# Point mutations in a minibinder against a YgiT-type zinc finger

The starting design was a 94-residue minibinder modelled against a bacterial YgiT-type zinc finger, with its second strand paired to a strand of the target.

Target sequence: MLVDQLDEIVCDACSYPQARIRLMTRTYGRGEDLLVVENVPVISCPHCGTSYLTAETMRKLDYIKQERKALTVTRPVKVAAFS

Starting design: GGDDFSLNGLWLKVLLKRKGKKKDYIMLIKARLPDDPSEKEMEKAIKTLAKFAKRIKKGKKVKVTANVDTNADVSENTKKLLKKGLKKLKKALN

Structure prediction before any mutation:
């Protein structure tokens, strides 16, 4: 599902016509294996209160995880240890 | 980012796939729990996820998987609640 110009979509669960597509950051792994994927479209419905990812989004996330060396850039991150 | 970058999210999630194919996804549904949920909060999350998954599953040959997603240690009481909750959720979706 492509994001349209109104940034609104019908909720697949309850048919509310004004669910929102939120661009969210998802993380996978830990430490030196941490992968950060930005701008993941997540559909959030204020009527039924659920969030969900479409099949297209899940397939693209799988592709990014499989091809992380080709599809990612490295950026410095500040890391703090508690204590 | 948002909730997904948070270290302390506790989530119930339900993955729906078409039967017969390994990666034939339909949808991943998530509901966030408080860090140390009560039985009431757990039951509300289960009801929400089950209702949604049943609507998507209706009239389709769907495999449903339910799991917990968290970056943090959870208490033994919360582990027991999650185990019971997951069993309830899986039963409701069969």
């Amino acid at each position: 599902m492509l994001v349209d110009q109104l940034d609104e979509i019908v909720c697949d669960a309850c048919s509310y016509p004004q669910a929102r597509i939120r661009l969210m950051t998802r993380t996978y792994g830990r430490g030196e294996d941490l992968l950060v994927v930005e701008n993941v479209p997540v559909i959030s419905c204020p009527h039924c209160g659920t969030s969900y990812l479409t099949a297209e989004t899940m397939r693209k996330l799988d592709y990014i995880k499989q091809e992380r060396k080709a599809l990612t850039v490295t950026r410095p991150v500040k890391v703090a240890a508690f204590s | 980012g948002g909730d997904d970058f948070s270290l302390n999210g506790l989530w119930l999630k339900v993955l729906l796939k078409r039967k017969g194919k390994k990666k034939d996804y339909i949808m991943l549904i998530k509901a966030r729990l408080p860090d140390d949920p009560s039985e009431k909060e757990m039951e509300k999350a289960i009801k929400t996820l089950a209702k949604f998954a049943k609507r998507i599953k209706k009239g389709k040959k769907v495999k449903v998987t339910a799991n917990v997603d968290t970056n943090a240690d959870v208490s033994e009481n919360t582990k027991k609640l999650l185990k019971k909750g997951l069993k309830k959720l899986k039963k409701a979706l069969n």

All structures and binding changes here were computed from predicted interfaces, and none was measured.

Binder L28 and K30 made backbone hydrogen bonds to target L53 and S51. On one side, F52, R55 and I56 of the binder's first helix covered target D12, A13, T50 and Y52. On the other, binder K23 and Y25 met the target helix around D62. Each mutant was made in the parent sequence, meaning the best binder up to that point, and compared with it.

## R55->W

The R55->W mutant was predicted to be a far worse binder than the parent sequence. In the first helix, R55 had rested against target A13 and hydrogen-bonded to its backbone. The bulky indole may have been unable to do the same, but the mutant gave no reliable pose to check.

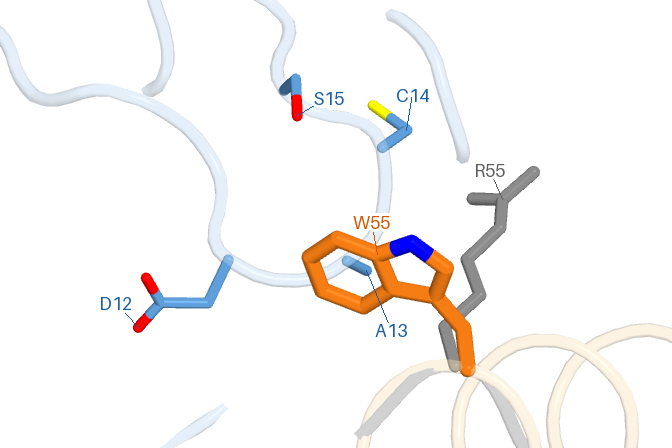
R55->W laid onto the parent pose near target D12, A13, C14 and S15, with the old side chain gray, the new one orange and target residues blue. Here and below, any dashes link polar atoms that lie close in one sampled model; a bond that most other predictions lack is treated as absent in the text.

## D4->F

The likely effect of D4->F was much weaker predicted binding. Loop residue D4 had lain against target T25 and R26, forming a salt bridge with the arginine. The mutant could not be placed with confidence, though removing an acid beside R26 was a plausible cause.

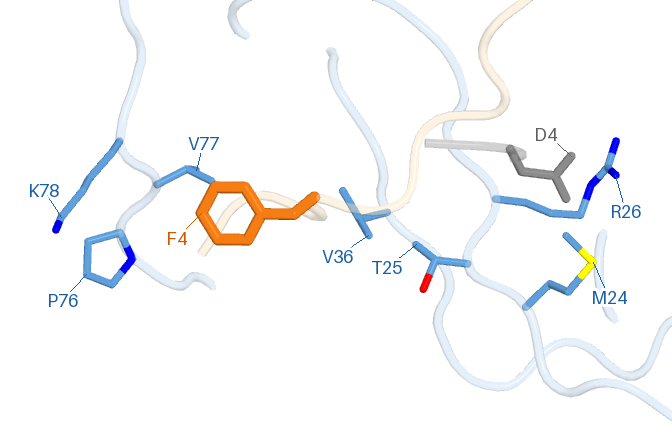
D4->F laid onto the parent pose near target M24, T25 and R26.

## T48->I

For T48->I, computed affinity was lower than for the parent sequence. T48, in the first helix, had only grazed target C48 and T50. The mutant's pose was uncertain, and such light contacts did not explain the loss.

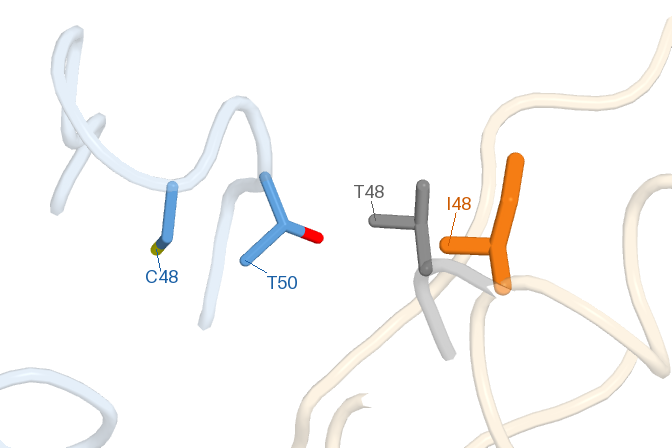
T48->I with target C48 and T50.

## L15->P

L15->P was expected to render the binder far less potent. L15, in the first strand, had made only marginal contact with target M58, and no dependable pose emerged for the mutant. Proline lacks a backbone NH and may have disrupted the binder's own sheet.

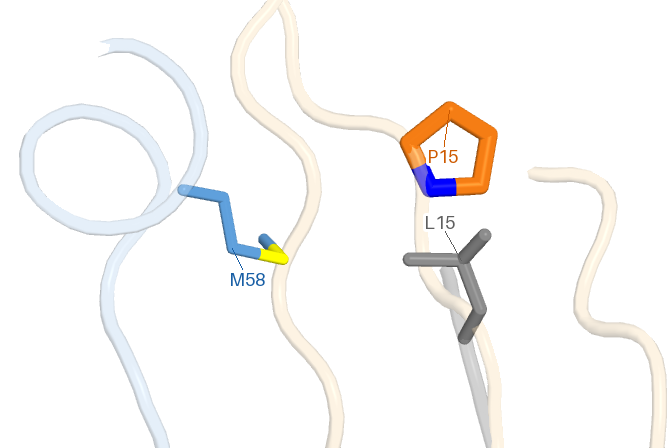
L15->P laid onto the parent pose near target M58.

## L15->K

Placed in the parent sequence, L15->K seemed unfavorable to modelled binding. The pose was again unresolved. Since lysine keeps a normal backbone, the result suggested that the hydrophobic leucine side chain also mattered, whether to the binder's fold or to the surface near target M58.

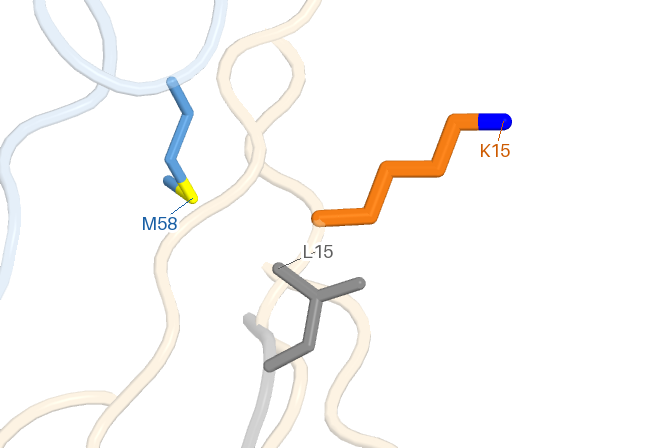
L15->K laid onto the parent pose near target M58.

## K30->E

The K30->E mutant bound the target far better in the prediction. Both residues made the backbone hydrogen bond to target S51, but lysine had put a positive charge near target R26, whereas glutamate formed a salt bridge with it. Turning repulsion into attraction probably drove the gain, even though binder K13 now lay near that arginine and binder D4 lost its packing against target T25. The mutation was carried forward.

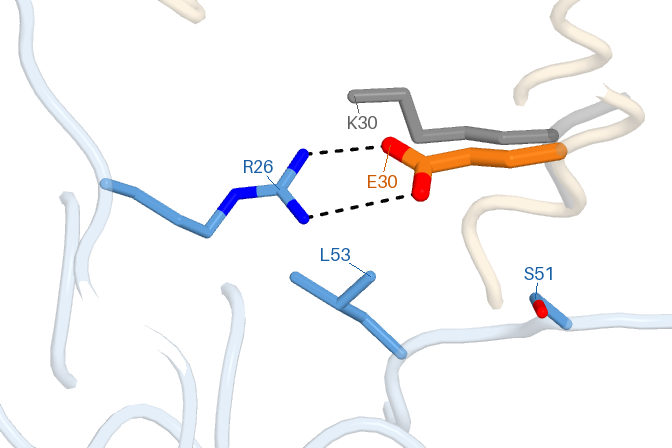
K30->E with target R26, S51 and L53.

## F5->D, L7->Y and A31->K

The mutant combining F5->D, L7->Y and A31->K was predicted to be a better binder than the parent sequence. F5 had leaned on target T27, while D5 formed a salt bridge with target R26 and packed against target Y28. Neither L7 nor A31 had held a steady contact, but Y7 brushed target T27 and K31 hydrogen-bonded to the backbone of target G49. All three were kept, although their contributions could not be separated.

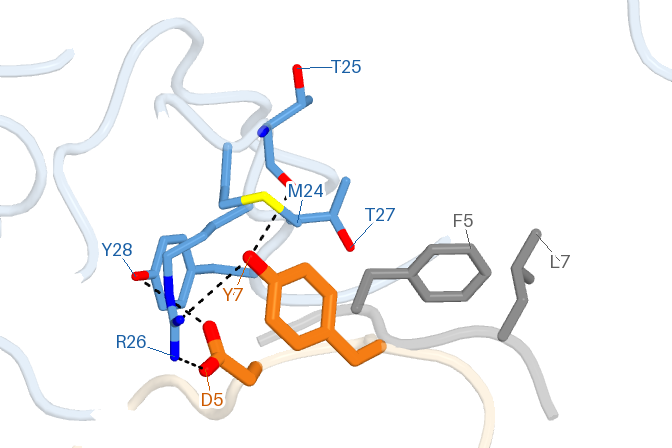
F5->D and L7->Y near target R26, T27 and Y28, with the old binder laid onto the new pose.

## K23->S

K23->S left predicted binding neither clearly stronger nor weaker. In this comparison, the loop lysine only skimmed target D62 and Q66, and serine lightly touched target R59 and D62. One peripheral contact apparently replaced another, and K23 stayed.

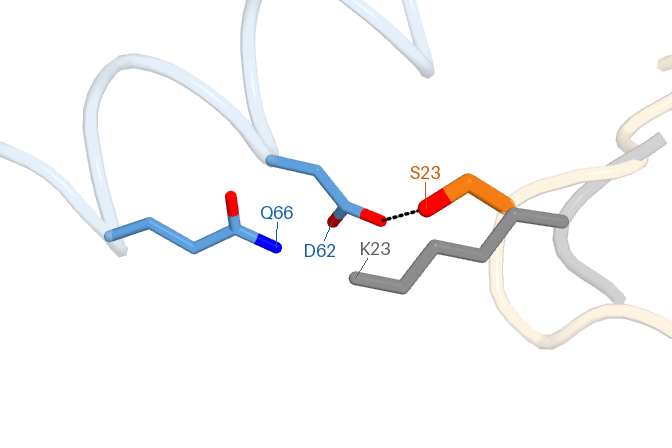
K23->S with target D62 and Q66.

## F52->A

Computed affinity was higher with F52->A. Phenylalanine had packed against target A13, T50 and Y52, whereas alanine sat against target D12, A13 and Y52. Binder M27, I29 and R55 gained packing with target L53, Y52 and D12, respectively, although R55 lost its hydrogen bond to the target A13 backbone. The smaller side chain may have let helix and strand settle more closely onto the target. A52 entered the parent sequence.

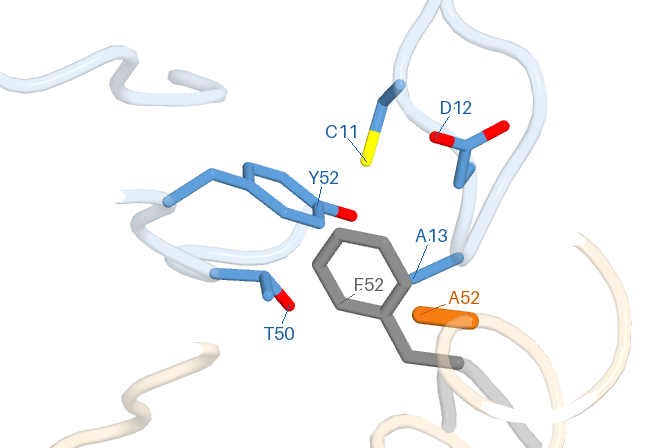
F52->A with target D12, A13, T50 and Y52.

## E30->H

E30->H was expected to make the binder much less potent. Histidine kept the backbone pairing with target S51, added another hydrogen bond to it and packed against target S51 and L53, but the salt bridge to target R26 disappeared. The pose shifted, and binder M27 and L28 lost their packing against target L53. Together with the lysine result, this pointed to a need for negative charge at position 30.

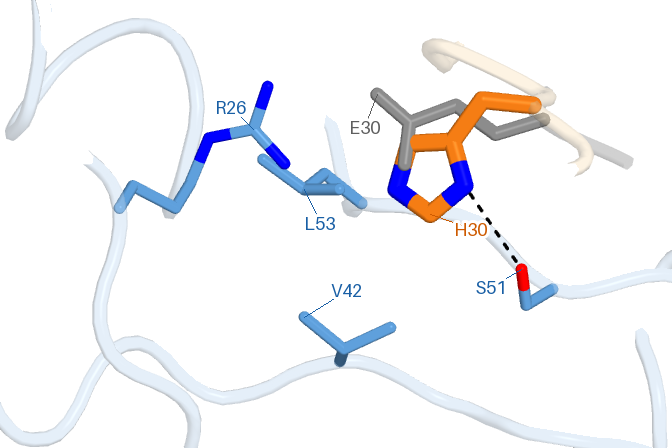
E30->H with target R26, V42, S51 and L53.

## I26->L

In the parent sequence, I26->L seemed inconsequential for modelled binding. I26, in the second strand, had made a backbone hydrogen bond to target A55, while leucine only grazed target T54 and A55. The changed contacts carried no evident cost, and I26 was retained.

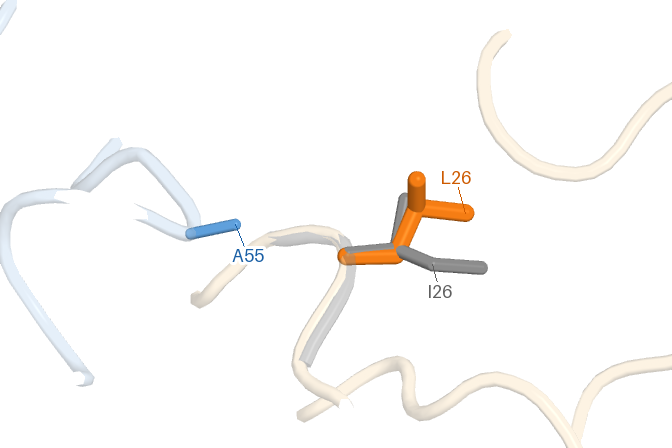
I26->L with target A55.

## L28->W, K51->V and R55->Y

With L28->W, K51->V and R55->Y together, the binder was predicted to bind far worse. W28 preserved the backbone bond to target L53 and the packing against target L53 and M58. V51 gave up faint contacts with target D12 and A13. Y55 still hydrogen-bonded to target S15 but lacked the bond that R55 now made to the target D12 backbone. Removing two positive charges near that aspartate, or crowding the strand with tryptophan, could have been responsible, but no single mutation could be blamed.

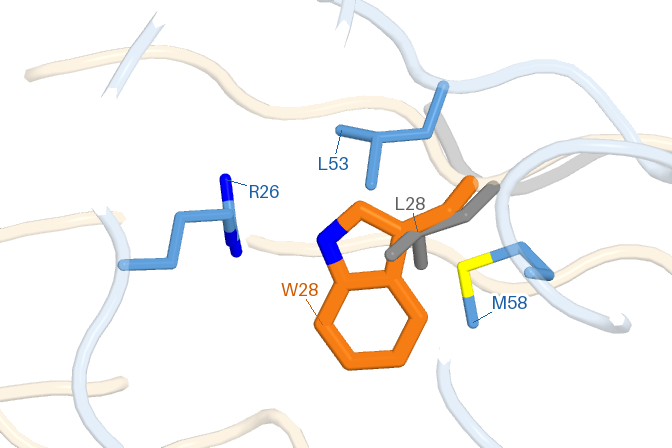
L28->W with target R26, L53 and M58.

## K13->M

The K13->M mutant was predicted to be about as good a binder as the parent sequence. Methionine removed a first-strand positive charge near target R26 and made no steady contact of its own. That repulsion was apparently minor, and K13 remained.

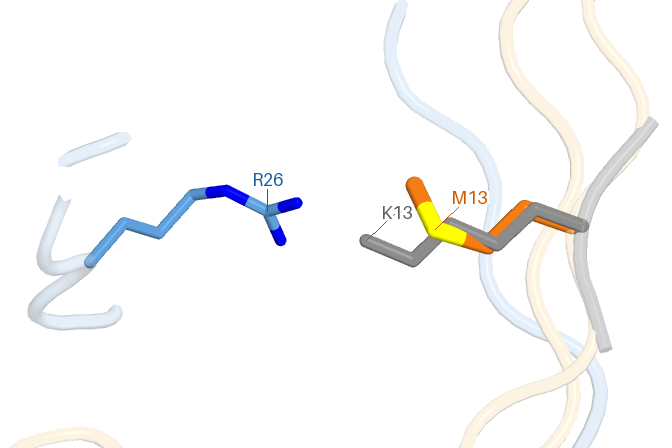
K13->M with target R26.

## Y7->I

The likely effect of Y7->I on computed binding was negligible. The loop tyrosine had packed against target T27, which isoleucine scarcely reached, while binder N71 gained a backbone hydrogen bond with target R30. The aromatic ring appeared dispensable, but the mutation was not adopted.

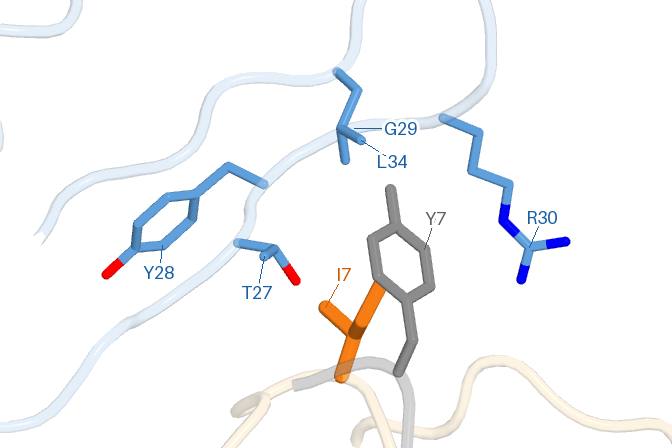
Y7->I with target T27, Y28, G29 and R30.

## Y25->T

Predicted affinity was lower for Y25->T than for the parent sequence. Tyrosine had stretched along A55, M58, R59 and D62 of the target helix and hydrogen-bonded to D62. Threonine reached only target M58, and the salt bridge modelled here between binder K23 and target D62 was also lost. The short side chain probably covered too little of the helix.

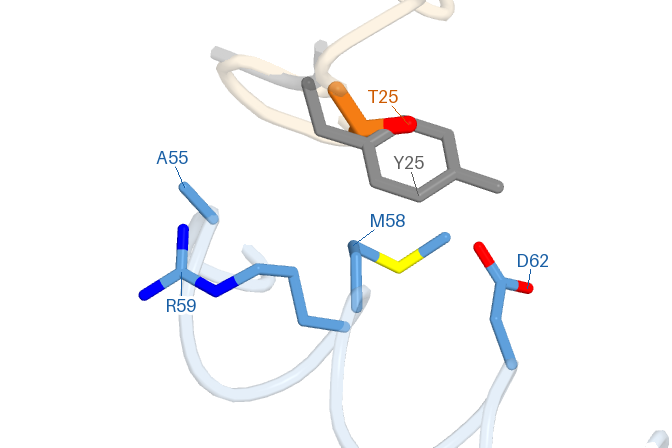
Y25->T with target A55, M58, R59 and D62.

## A52->R

A52->R was expected to leave the binder far less potent. Arginine contacted target A13, C14 and C48, giving up alanine's contacts with target D12 and Y52. Binder M27 and I29 also lost the packing against target L53 and Y52 that had accompanied alanine. As with phenylalanine, bulk here seemed to prevent a close fit.

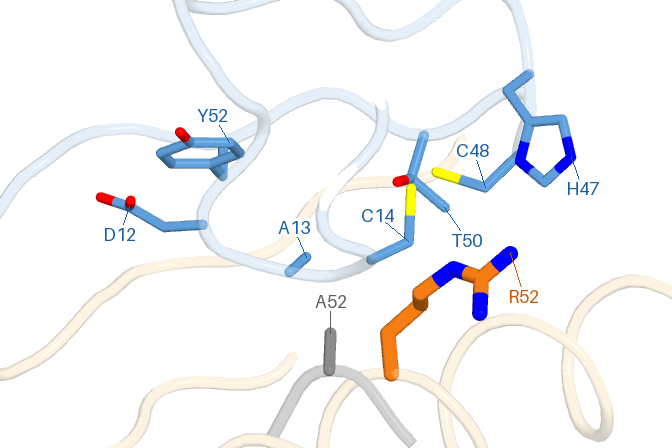
A52->R with target D12, A13, C14, C48 and Y52.

## I29->Q, L49->S and A52->F

The combination of I29->Q, L49->S and A52->F seemed highly unfavorable to modelled binding. I29 and A52 had both packed against target Y52, and L49 had lightly touched target T50. No trustworthy pose was obtained. Phenylalanine had already fared worse than alanine at position 52, and the two polar substitutions may have loosened hydrophobic packing, but their shares were unresolved.

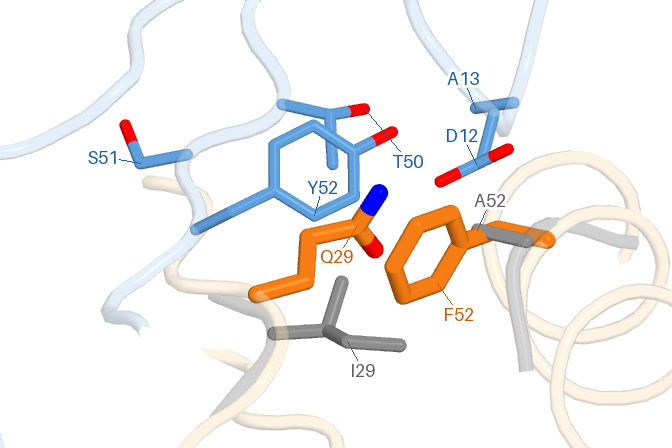
A52->F and I29->Q laid onto the parent pose near target D12, A13, T50 and Y52.

## S6->E

The S6->E mutant bound about as well as the parent sequence in the prediction. Serine had made no steady target contact, and glutamate merely brushed target R26 and T27 without forming a salt bridge. An extra acid in this loop apparently added little, and S6 was kept.

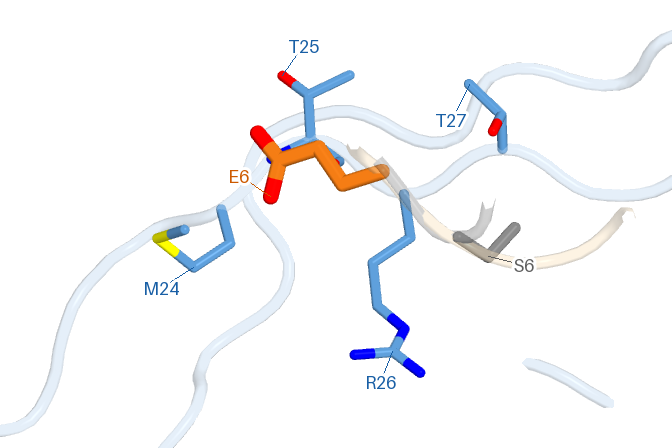
S6->E with target M24, T25, R26 and T27.

## The design with F5->D, L7->Y, K30->E, A31->K and F52->A

The best design overall carried these five mutations. Its interface was confidently modelled, and it was predicted to bind far better than the starting design.

Final design: GGDDDSYNGLWLKVLLKRKGKKKDYIMLIEKRLPDDPSEKEMEKAIKTLAKAAKRIKKGKKVKVTANVDTNADVSENTKKLLKKGLKKLKKALN

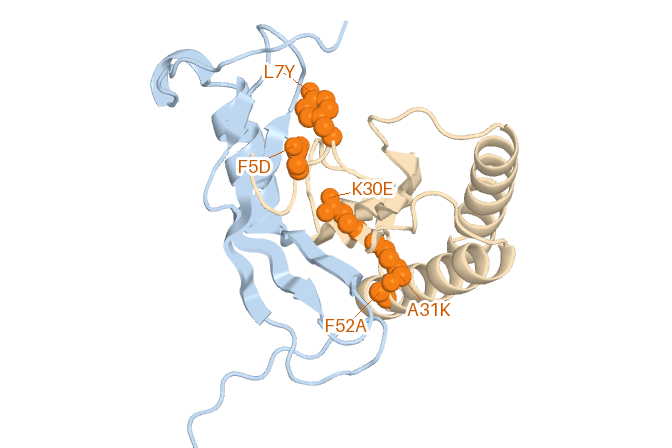
The final complex, with the target pale blue, the binder pale orange and side chains that differ from the start as orange spheres.

The predictions favored a binder strand paired to target S51, L53 and A55 through the backbone of positions 30, 28 and 26, with hydrophobic M27, L28 and I29 covering target Y52, L53 and M58. The clearest side-chain preference was for an acid at position 30, facing target R26. Loop acids at positions 4 and 5 may also have helped, although neither held a steady contact in the final model. Against the target helix, position 25 favored tyrosine's reach and hydroxyl group. Against target D12 and A13, the preferred helix carried a small alanine at 52 and a hydrogen-bonding arginine at 55, with I56 packed alongside.

The predictions disfavored lysine or histidine at 30, bulk at 52, tryptophan at 55, threonine at 25 and phenylalanine at 4. They also disfavored the replacements tried for L15 and T48, despite the slight target contact of those residues. Binder positions 6, 7, 13, 23 and 26 tolerated the single substitutions tested.